Scientist: The target is a DUF4440 domain-containing protein from Pseudomonas, possibly just one domain of it, and the site is a mostly helical patch. The binder is a nanobody, numbered sequentially rather than by an antibody scheme.

Target: MIHITEEIRSHIHDLEGRRYRAMLEGDIDTFITLSHPGLTYTHSTGVVDSLSSYVAKCMDGYYQYLNLDVPIDNIQVLGNVAIVHGRMAGEIVAGGTHKTLNNRTLSIWSSLGGEWKFLAYQPTPIK

Starting nanobody: QVQLQESGGGLVQPGGSLRLSCAASGFIVSDRFMYWVRQAPEKGLEWVSTITPGDGLTYYKDSVKGRFTVSRDNAKNTLYLQMNSLKPEDAAQYYCATADKGKRPLQYRGQGTQVTVSS

Predicted starting complex, target first:
């Protein structure tokens, strides 16, 4: 049914935006609330954080997001899984080092107990 | 209005245990994200653990996972940190902290309680 799928796509679009806003604002509480407990967060360096290790690094000031441009290119809904293709460009601080990012992104959301949760993230640098 | 008071710190030998308490007033502990953070002399604040509102899911810094346990007693409106197998690197001033919804964490914290681990 196209109407139900479009409602889910709109919801995922909102959730993806809320996730990035939480990261920009240092709103760790919202980030945890949006996240699946099994989250795997991959960085363009190849380092993979769990929800706990990502939160720890954010709380310690290791990750700070200064500005981000995060357009969503496509959202595909397949049952309990939503696949978000987008981009992430901007300025961050990681481990005290200022970095400029320009990535094509894949975000996975999964329905858990009737709620959509952020399950996985993987970027690919755009050269 | 929001007040937090930490207690239970002290001197302990390596491998020992301590339980920290955080008495809260002006809000209900189970309604907010609650944090334990610590600060060693001349170092920045370091996150230790978090417990979520409601269902009380817990998260820990990797270096303390398996040794520390955060919990709360809603009847006493008190947050706890059970610290086992203490190491010299755990010595610090420990703070409990919270924030209003939508604010950065650690908006409110108490005066702290000192944990010293002698070699």
């Amino acid at each position: 049914m196209i109407h139900i799928t479009e409602e889910i796509r709109s919801h995922i679009h909102d959730l993806e935006g809320r996730r990035y806003r939480a990261m920009l604002e240092g709103d760790i509480d919202t980030f945890i609330t949006l996240s699946h407990p099994g989250l795997t967060y991959t960085h363009s360096t190849g380092v993979v954080d769990s929800l706990s290790s990502y939160v720890a690094k954010c709380m310690d000031g290791y990750y700070q997001y200064l500005n981000l441009d995060v357009p969503i290119d496509n959202i595909q809904v397949l049952g309990n899984v939503a696949i978000v293709h987008g981009r992430m460009a901007g300025e961050i601080v990681a481990g005290g080092t200022h970095k400029t990012l320009n990535n094509r992104t894949l975000s996975i959301w999964s329905s858990l107990g009737g709620e959509w949760k952020f399950l996985a993230y993987q970027p690919t640098p755009i050269k | 209005q929001v007040q937090l008071q930490e207690s239970g710190g002290g001197l302990v030998q390596p491998g020992g245990s301590l339980r920290l308490s955080c008495a809260a007033s002006g809000f209900i502990v189970s309604d907010r994200f609650m944090y334990w953070v610590r600060q060693a002399p001349e170092k920045g604040l370091e996150w230790v653990s978090t417990i979520t509102p409601g269902d009380g899911l817990t998260y820990y810094k990797d270096s303390v996972k398996g040794r520390f346990t955060v919990s709360r007693d809603n009847a006493k409106n008190t947050l706890y940190l059970q610290m086992n197998s203490l190491k010299p690197e755990d010595a610090a001033q420990y703070y409990c902290a919270t924030a209003d919804k939508g604010k950065r964490p650690l908006q409110y914290r108490g005066q702290g309680t000192q944990v010293t681990v002698s070699s």

How do they meet?

Colleague: The nanobody covers the target's hydrophobic Ile28, Ile32, Leu51, Val55 and Met59, and makes polar contacts with its Asp29 and Asp60. Every structure and outcome we discuss is a computational prediction, with no assay behind it.

Scientist: Each mutant faces the incumbent, the best design so far. Y59Q changes the binder's CDR2 Tyr59, which rests against target Ile32 and Leu51. True or false: it is predicted to bind less tightly.

Colleague: True, the prediction is weaker binding. The mutant has no reliable pose, but glutamine is probably too polar for those hydrophobic neighbours.

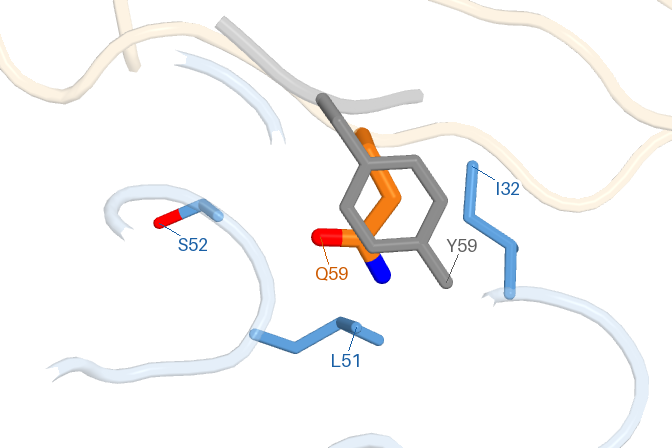
Y59Q beside target Ile32, Leu51 and Ser52, with the old side chain gray, the new one orange and target residues blue. Throughout, dashed lines are the polar contacts of just the one model drawn; the text counts only contacts that most of the models share.

Scientist: P105T replaces a CDR3 proline that touches target Ile28 and Met59. Should I worry about binding?

Colleague: Yes, it is predicted to worsen, and no convincing pose emerges. Proline may both fit that surface and hold the loop in shape.

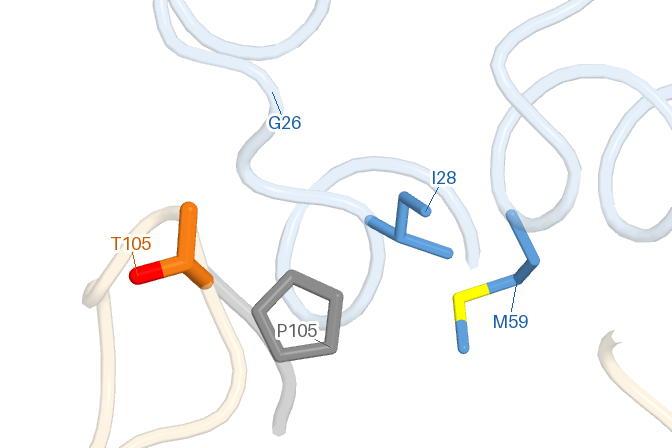
P105T laid onto the earlier design's pose, with target Gly26, Ile28 and Met59.

Scientist: In CDR1, Phe33 lies against target Asp29 and Ile32. Is F33V predicted to be the better binder?

Colleague: No, worse, and its placement is uncertain. Valine is hydrophobic too, but probably too short to cover what the ring covers.

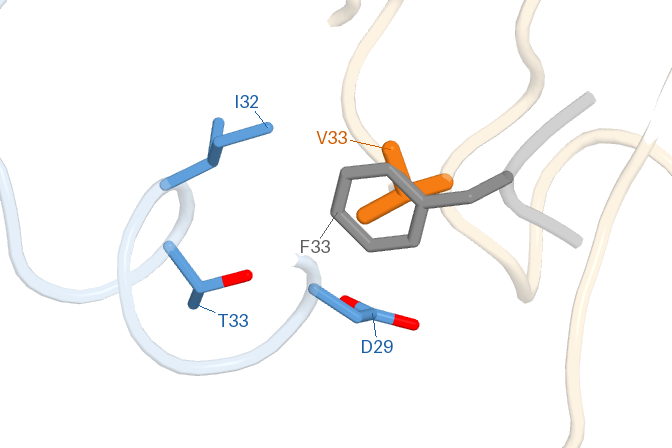
F33V near target Asp29, Ile32 and Thr33.

Scientist: F33K swaps that same ring, next to target Asp29 and Ile32, for a positive charge. True or false: predicted binding weakens.

Colleague: True, it is expected to weaken. No dependable pose supports a salt bridge to Asp29, and losing the ring likely costs more than the charge offers.

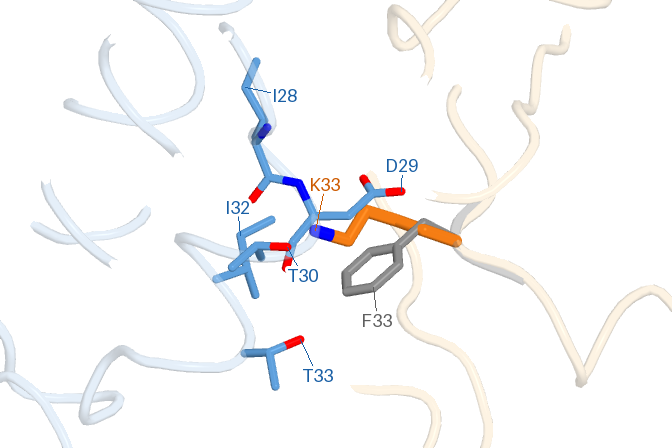
F33K overlaid on the earlier pose, with target Ile28, Asp29, Thr30, Ile32 and Thr33.

Scientist: CDR1's Tyr35 hydrogen-bonds to target Asp29 and leans on target Met59. Might Y35V wreck binding?

Colleague: Binding is predicted to suffer, and the mutant cannot be placed with confidence. Valine has neither the hydroxyl nor the reach, so it presumably gives up both contacts.

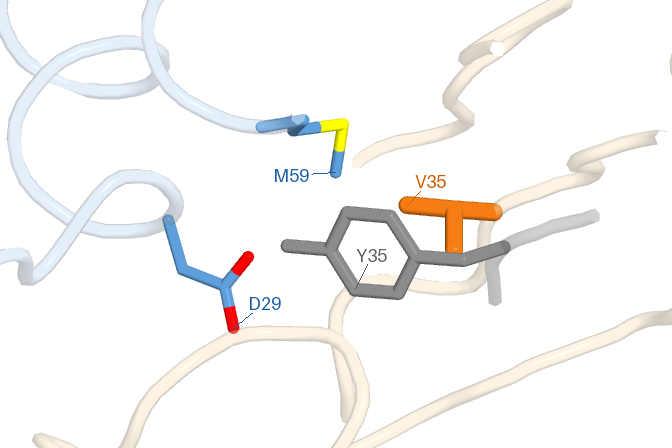
Y35V with target Asp29 and Met59.

Scientist: Back to binder Tyr59, against target Ile32 and Leu51. Does Y59R come out ahead?

Colleague: No, it is predicted worse, with no trustworthy pose. Like glutamine, arginine probably brings too polar a tip to this patch. The starting design remains the incumbent.

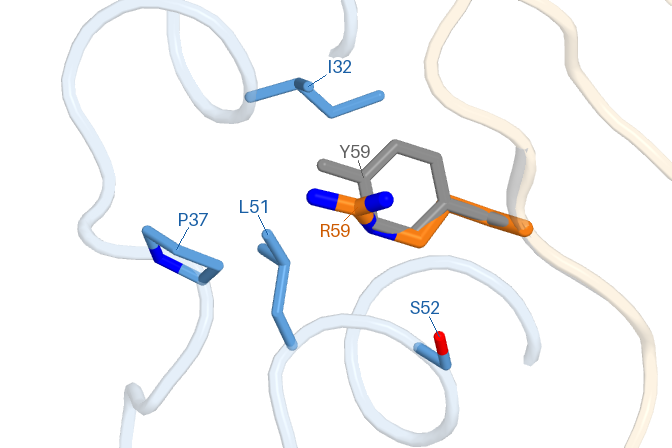
Y59R superimposed on the earlier pose, with target Ile32, Pro37, Leu51 and Ser52.

Scientist: L106E puts an acid in place of CDR3's Leu106, which contacts target Met59. True or false: the mutant is modelled to bind less tightly.

Colleague: False; it is modelled to bind more tightly and becomes the incumbent. Glu106 makes no lasting target contact, but the pose shifts, and target Val55 now meets binder Tyr59 instead of the framework's Trp47. Removing leucine may let the nanobody settle more favorably.

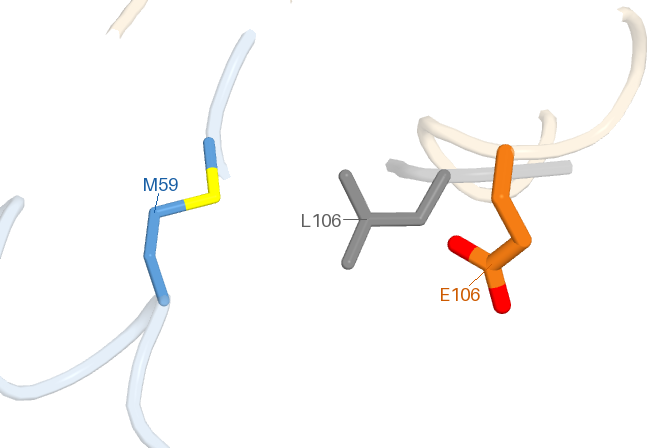
L106E beside target Met59.

Scientist: G54Y adds a large ring at CDR2's Gly54, which has no stable contact with the target. Should that worry me?

Colleague: Yes, computed binding is worse. The tyrosine finds no steady partner either, so contacts don't explain it. Perhaps the loop needs glycine's backbone freedom.

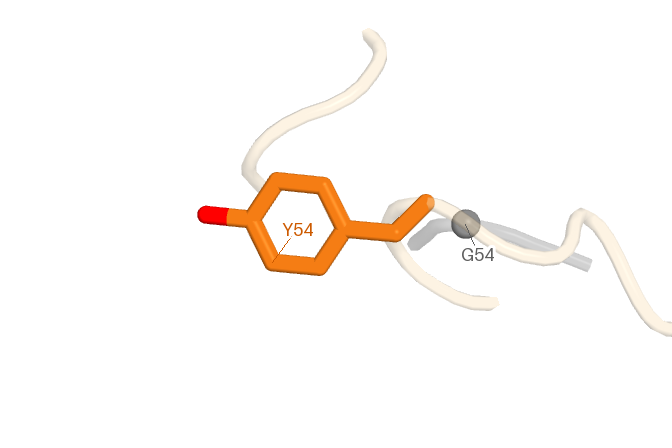
G54Y, with no target residue close enough to draw.

Scientist: Binder Tyr59 now touches target Ile32, Leu51, Ser52 and Val55. Is Y59M predicted to bind better?

Colleague: Yes, predicted better, so it joins L106E in the incumbent. Methionine keeps those partners while the pose shifts. Binder Trp47 regains target Val55 and makes a backbone hydrogen bond to target Asp60, and binder Arg104 gains contact with target Gly26. A flexible, nonpolar chain plausibly molds to this patch better than a rigid ring, without the polarity of glutamine or arginine.

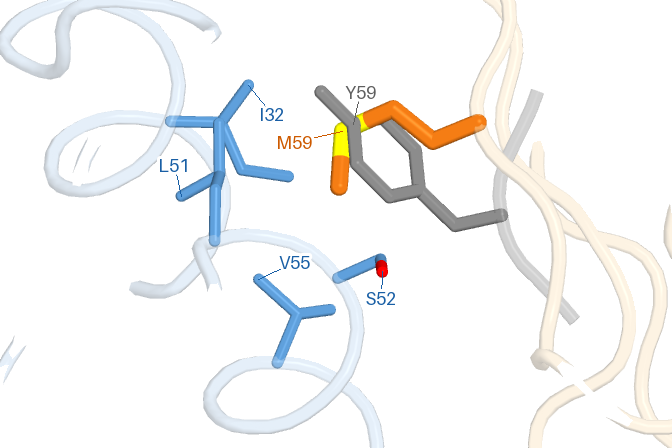
Y59M among target Ile32, Leu51, Ser52 and Val55.

Scientist: P105T returns on this new incumbent, where the proline still touches target Ile28 and Met59. True or false: predicted binding drops.

Colleague: True, and the predicted drop is large. Thr105 keeps target Met59 but loses Ile28. The binder's own Met59 lets go of target Val55, and the Trp47 backbone bond and Arg104 contact disappear. That spread suggests the proline helps position the wider interface.

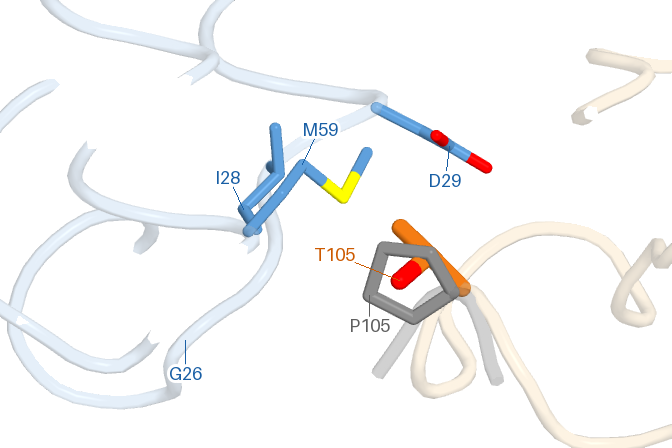
P105T with target Gly26, Ile28, Asp29 and Met59.

Scientist: CDR2's Thr50 only grazes target Ile32. Is T50M cause for concern?

Colleague: Yes, binding is predicted to be far worse. Met50 does press against target Ile32 and Met59, but the pose moves: binder Trp47 loses target Val55 and Asp60, and binder Arg104 loses target Gly26. The extra bulk may wedge the surfaces apart, so a local gain can be an overall loss.

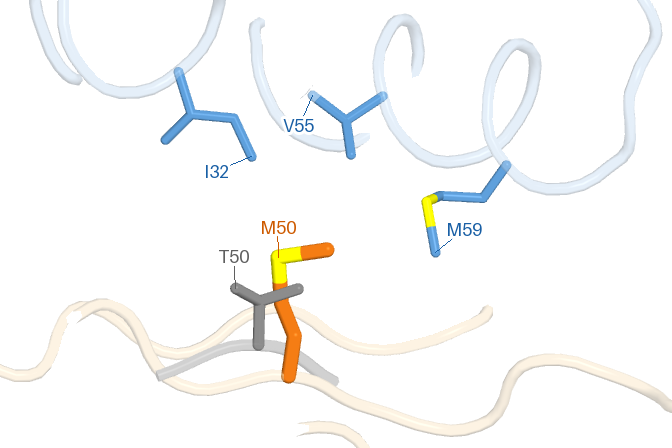
T50M near target Ile32, Val55 and Met59.

Scientist: F33M puts methionine where binder Phe33 meets target Asp29 and Ile32. Is this the better predicted binder?

Colleague: No, far worse. Methionine keeps both neighbours, and binder Leu57 picks up target Pro37. However, binder Tyr35 loses its hydrogen bond to Asp29, and the Trp47 backbone bond and Arg104 contact go too. The flat ring may set a spacing those interactions depend on.

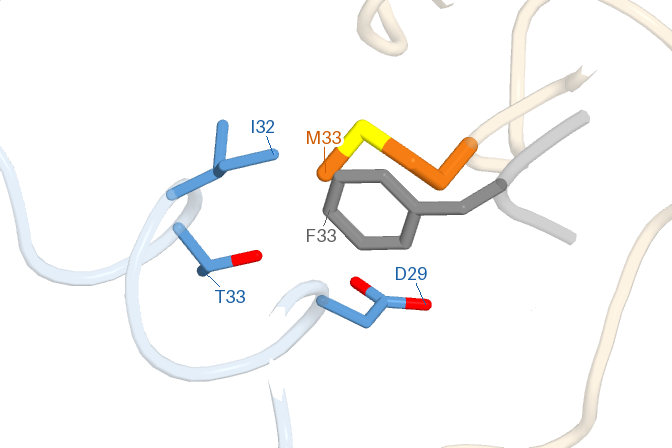
F33M beside target Asp29, Ile32 and Thr33.

Scientist: F33R trades that ring's packing against target Asp29 and Ile32 for arginine. True or false: it is expected to bind less tightly than the incumbent.

Colleague: True, much less tightly in the prediction, and without a reliable pose. As with lysine, a nearby acid seems insufficient to make a positive charge useful.

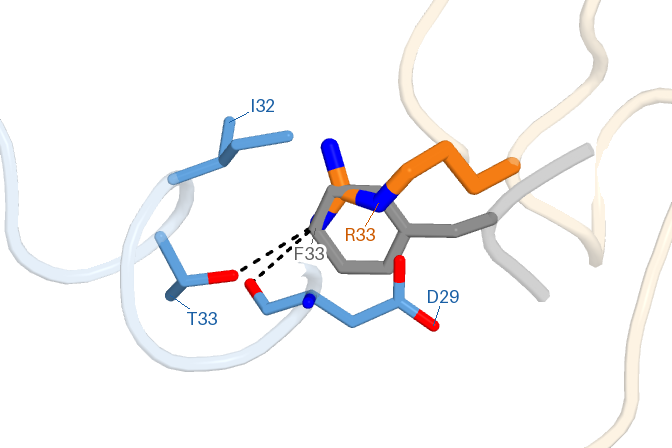
F33R with target Asp29, Ile32 and Thr33.

Scientist: P53A removes a CDR2 proline with no persistent target contact. Should I fear for binding?

Colleague: No, it is predicted to improve, and the mutation is carried forward. Alanine makes no persistent contact either, so the interface offers no explanation. The loop may simply sit more comfortably without proline's constraint.

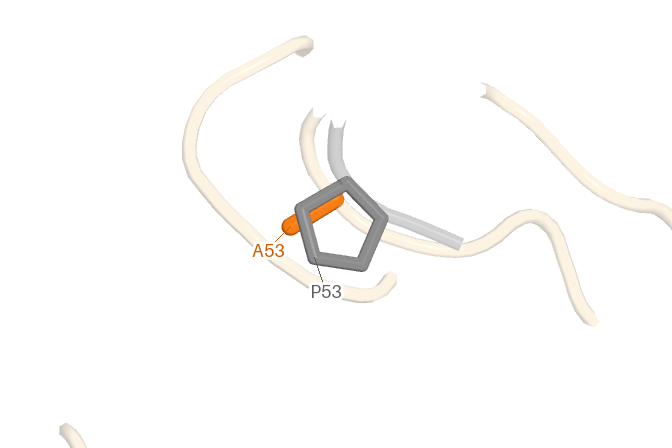
P53A, with no target residue near enough to show.

Scientist: F33T puts a small hydroxyl-bearing side chain where binder Phe33 covers target Asp29 and Ile32. Is it predicted to beat the incumbent?

Colleague: No, it falls far behind. Thr33 touches Asp29 and hydrogen-bonds to it, but leaves Ile32. Binder Tyr35 loses its own bond to Asp29, and the Trp47 backbone bond and Arg104 contact vanish. The new hydrogen bond apparently cannot replace what the ring supports.

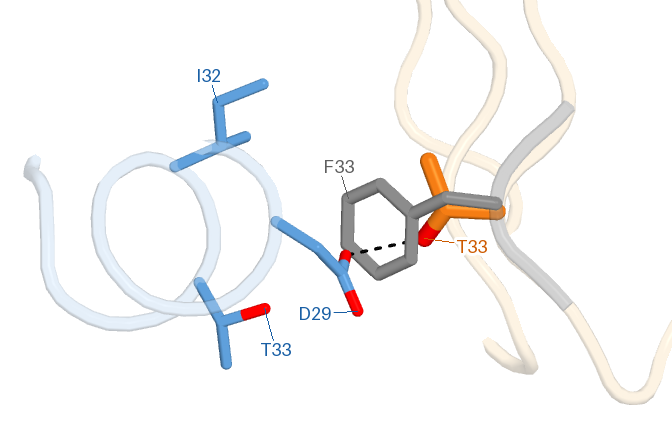
F33T near target Asp29, Ile32 and Thr33.

Scientist: In the incumbent, binder Glu106 just brushes target Met59. True or false: E106V loosens predicted binding.

Colleague: False; predicted binding tightens, and this mutant becomes the incumbent. Valine also only brushes that methionine, so contacts don't settle why. It may avoid both leucine's longer reach and glutamate's charge beside a nonpolar residue.

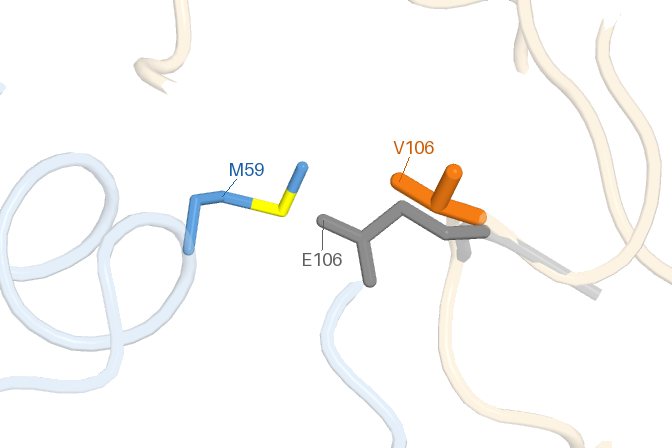
E106V beside target Met59.

Scientist: Which design is best overall?

Colleague: The one carrying P53A, Y59M and L106V, the last reached by way of glutamate. It is predicted to bind far better than the start, with a confidently modelled interface.

Final nanobody: QVQLQESGGGLVQPGGSLRLSCAASGFIVSDRFMYWVRQAPEKGLEWVSTITAGDGLTMYKDSVKGRFTVSRDNAKNTLYLQMNSLKPEDAAQYYCATADKGKRPVQYRGQGTQVTVSS

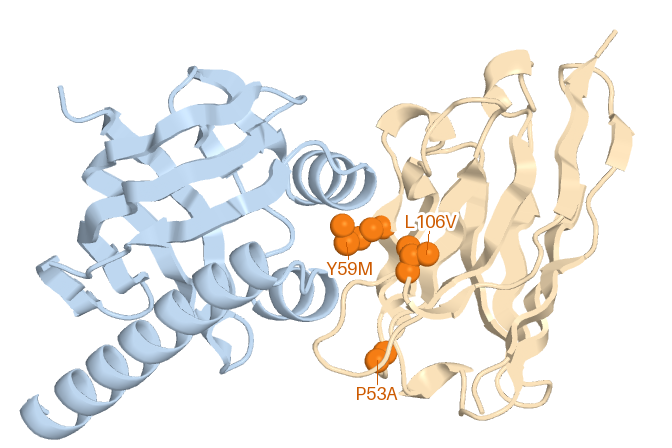
The final complex, with the target pale blue, the binder pale orange and side chains that differ from the start as orange spheres.

Scientist: So what does this target want from a binder?

Colleague: The predictions favor well-fitted hydrophobic packing supported by hydrogen bonds. On the binder, that means Phe33's ring over target Asp29 and Ile32, Tyr35 bonding to target Asp29, and Pro105 against target Ile28 and Met59. Binder position 59 does best with flexible, nonpolar methionine against target Ile32, Leu51, Ser52 and Val55.

The framework takes part too. In the final model, Trp47 covers target Ser52, Val55, Ala56 and Met59 and makes a backbone bond to Asp60, while binder Asp62 bonds to target Ser52. From CDR3, Arg104 rests on target Gly26. None of those three binder residues is mutated here, so their importance is inferred.

Away from the main contacts, the predictions favor alanine at binder position 53, glycine at 54 and valine at 106. They argue against polar or charged replacements at 59, extra bulk at 50, and giving up Phe33, Tyr35 or Pro105, even for a side chain that offers a new hydrogen bond.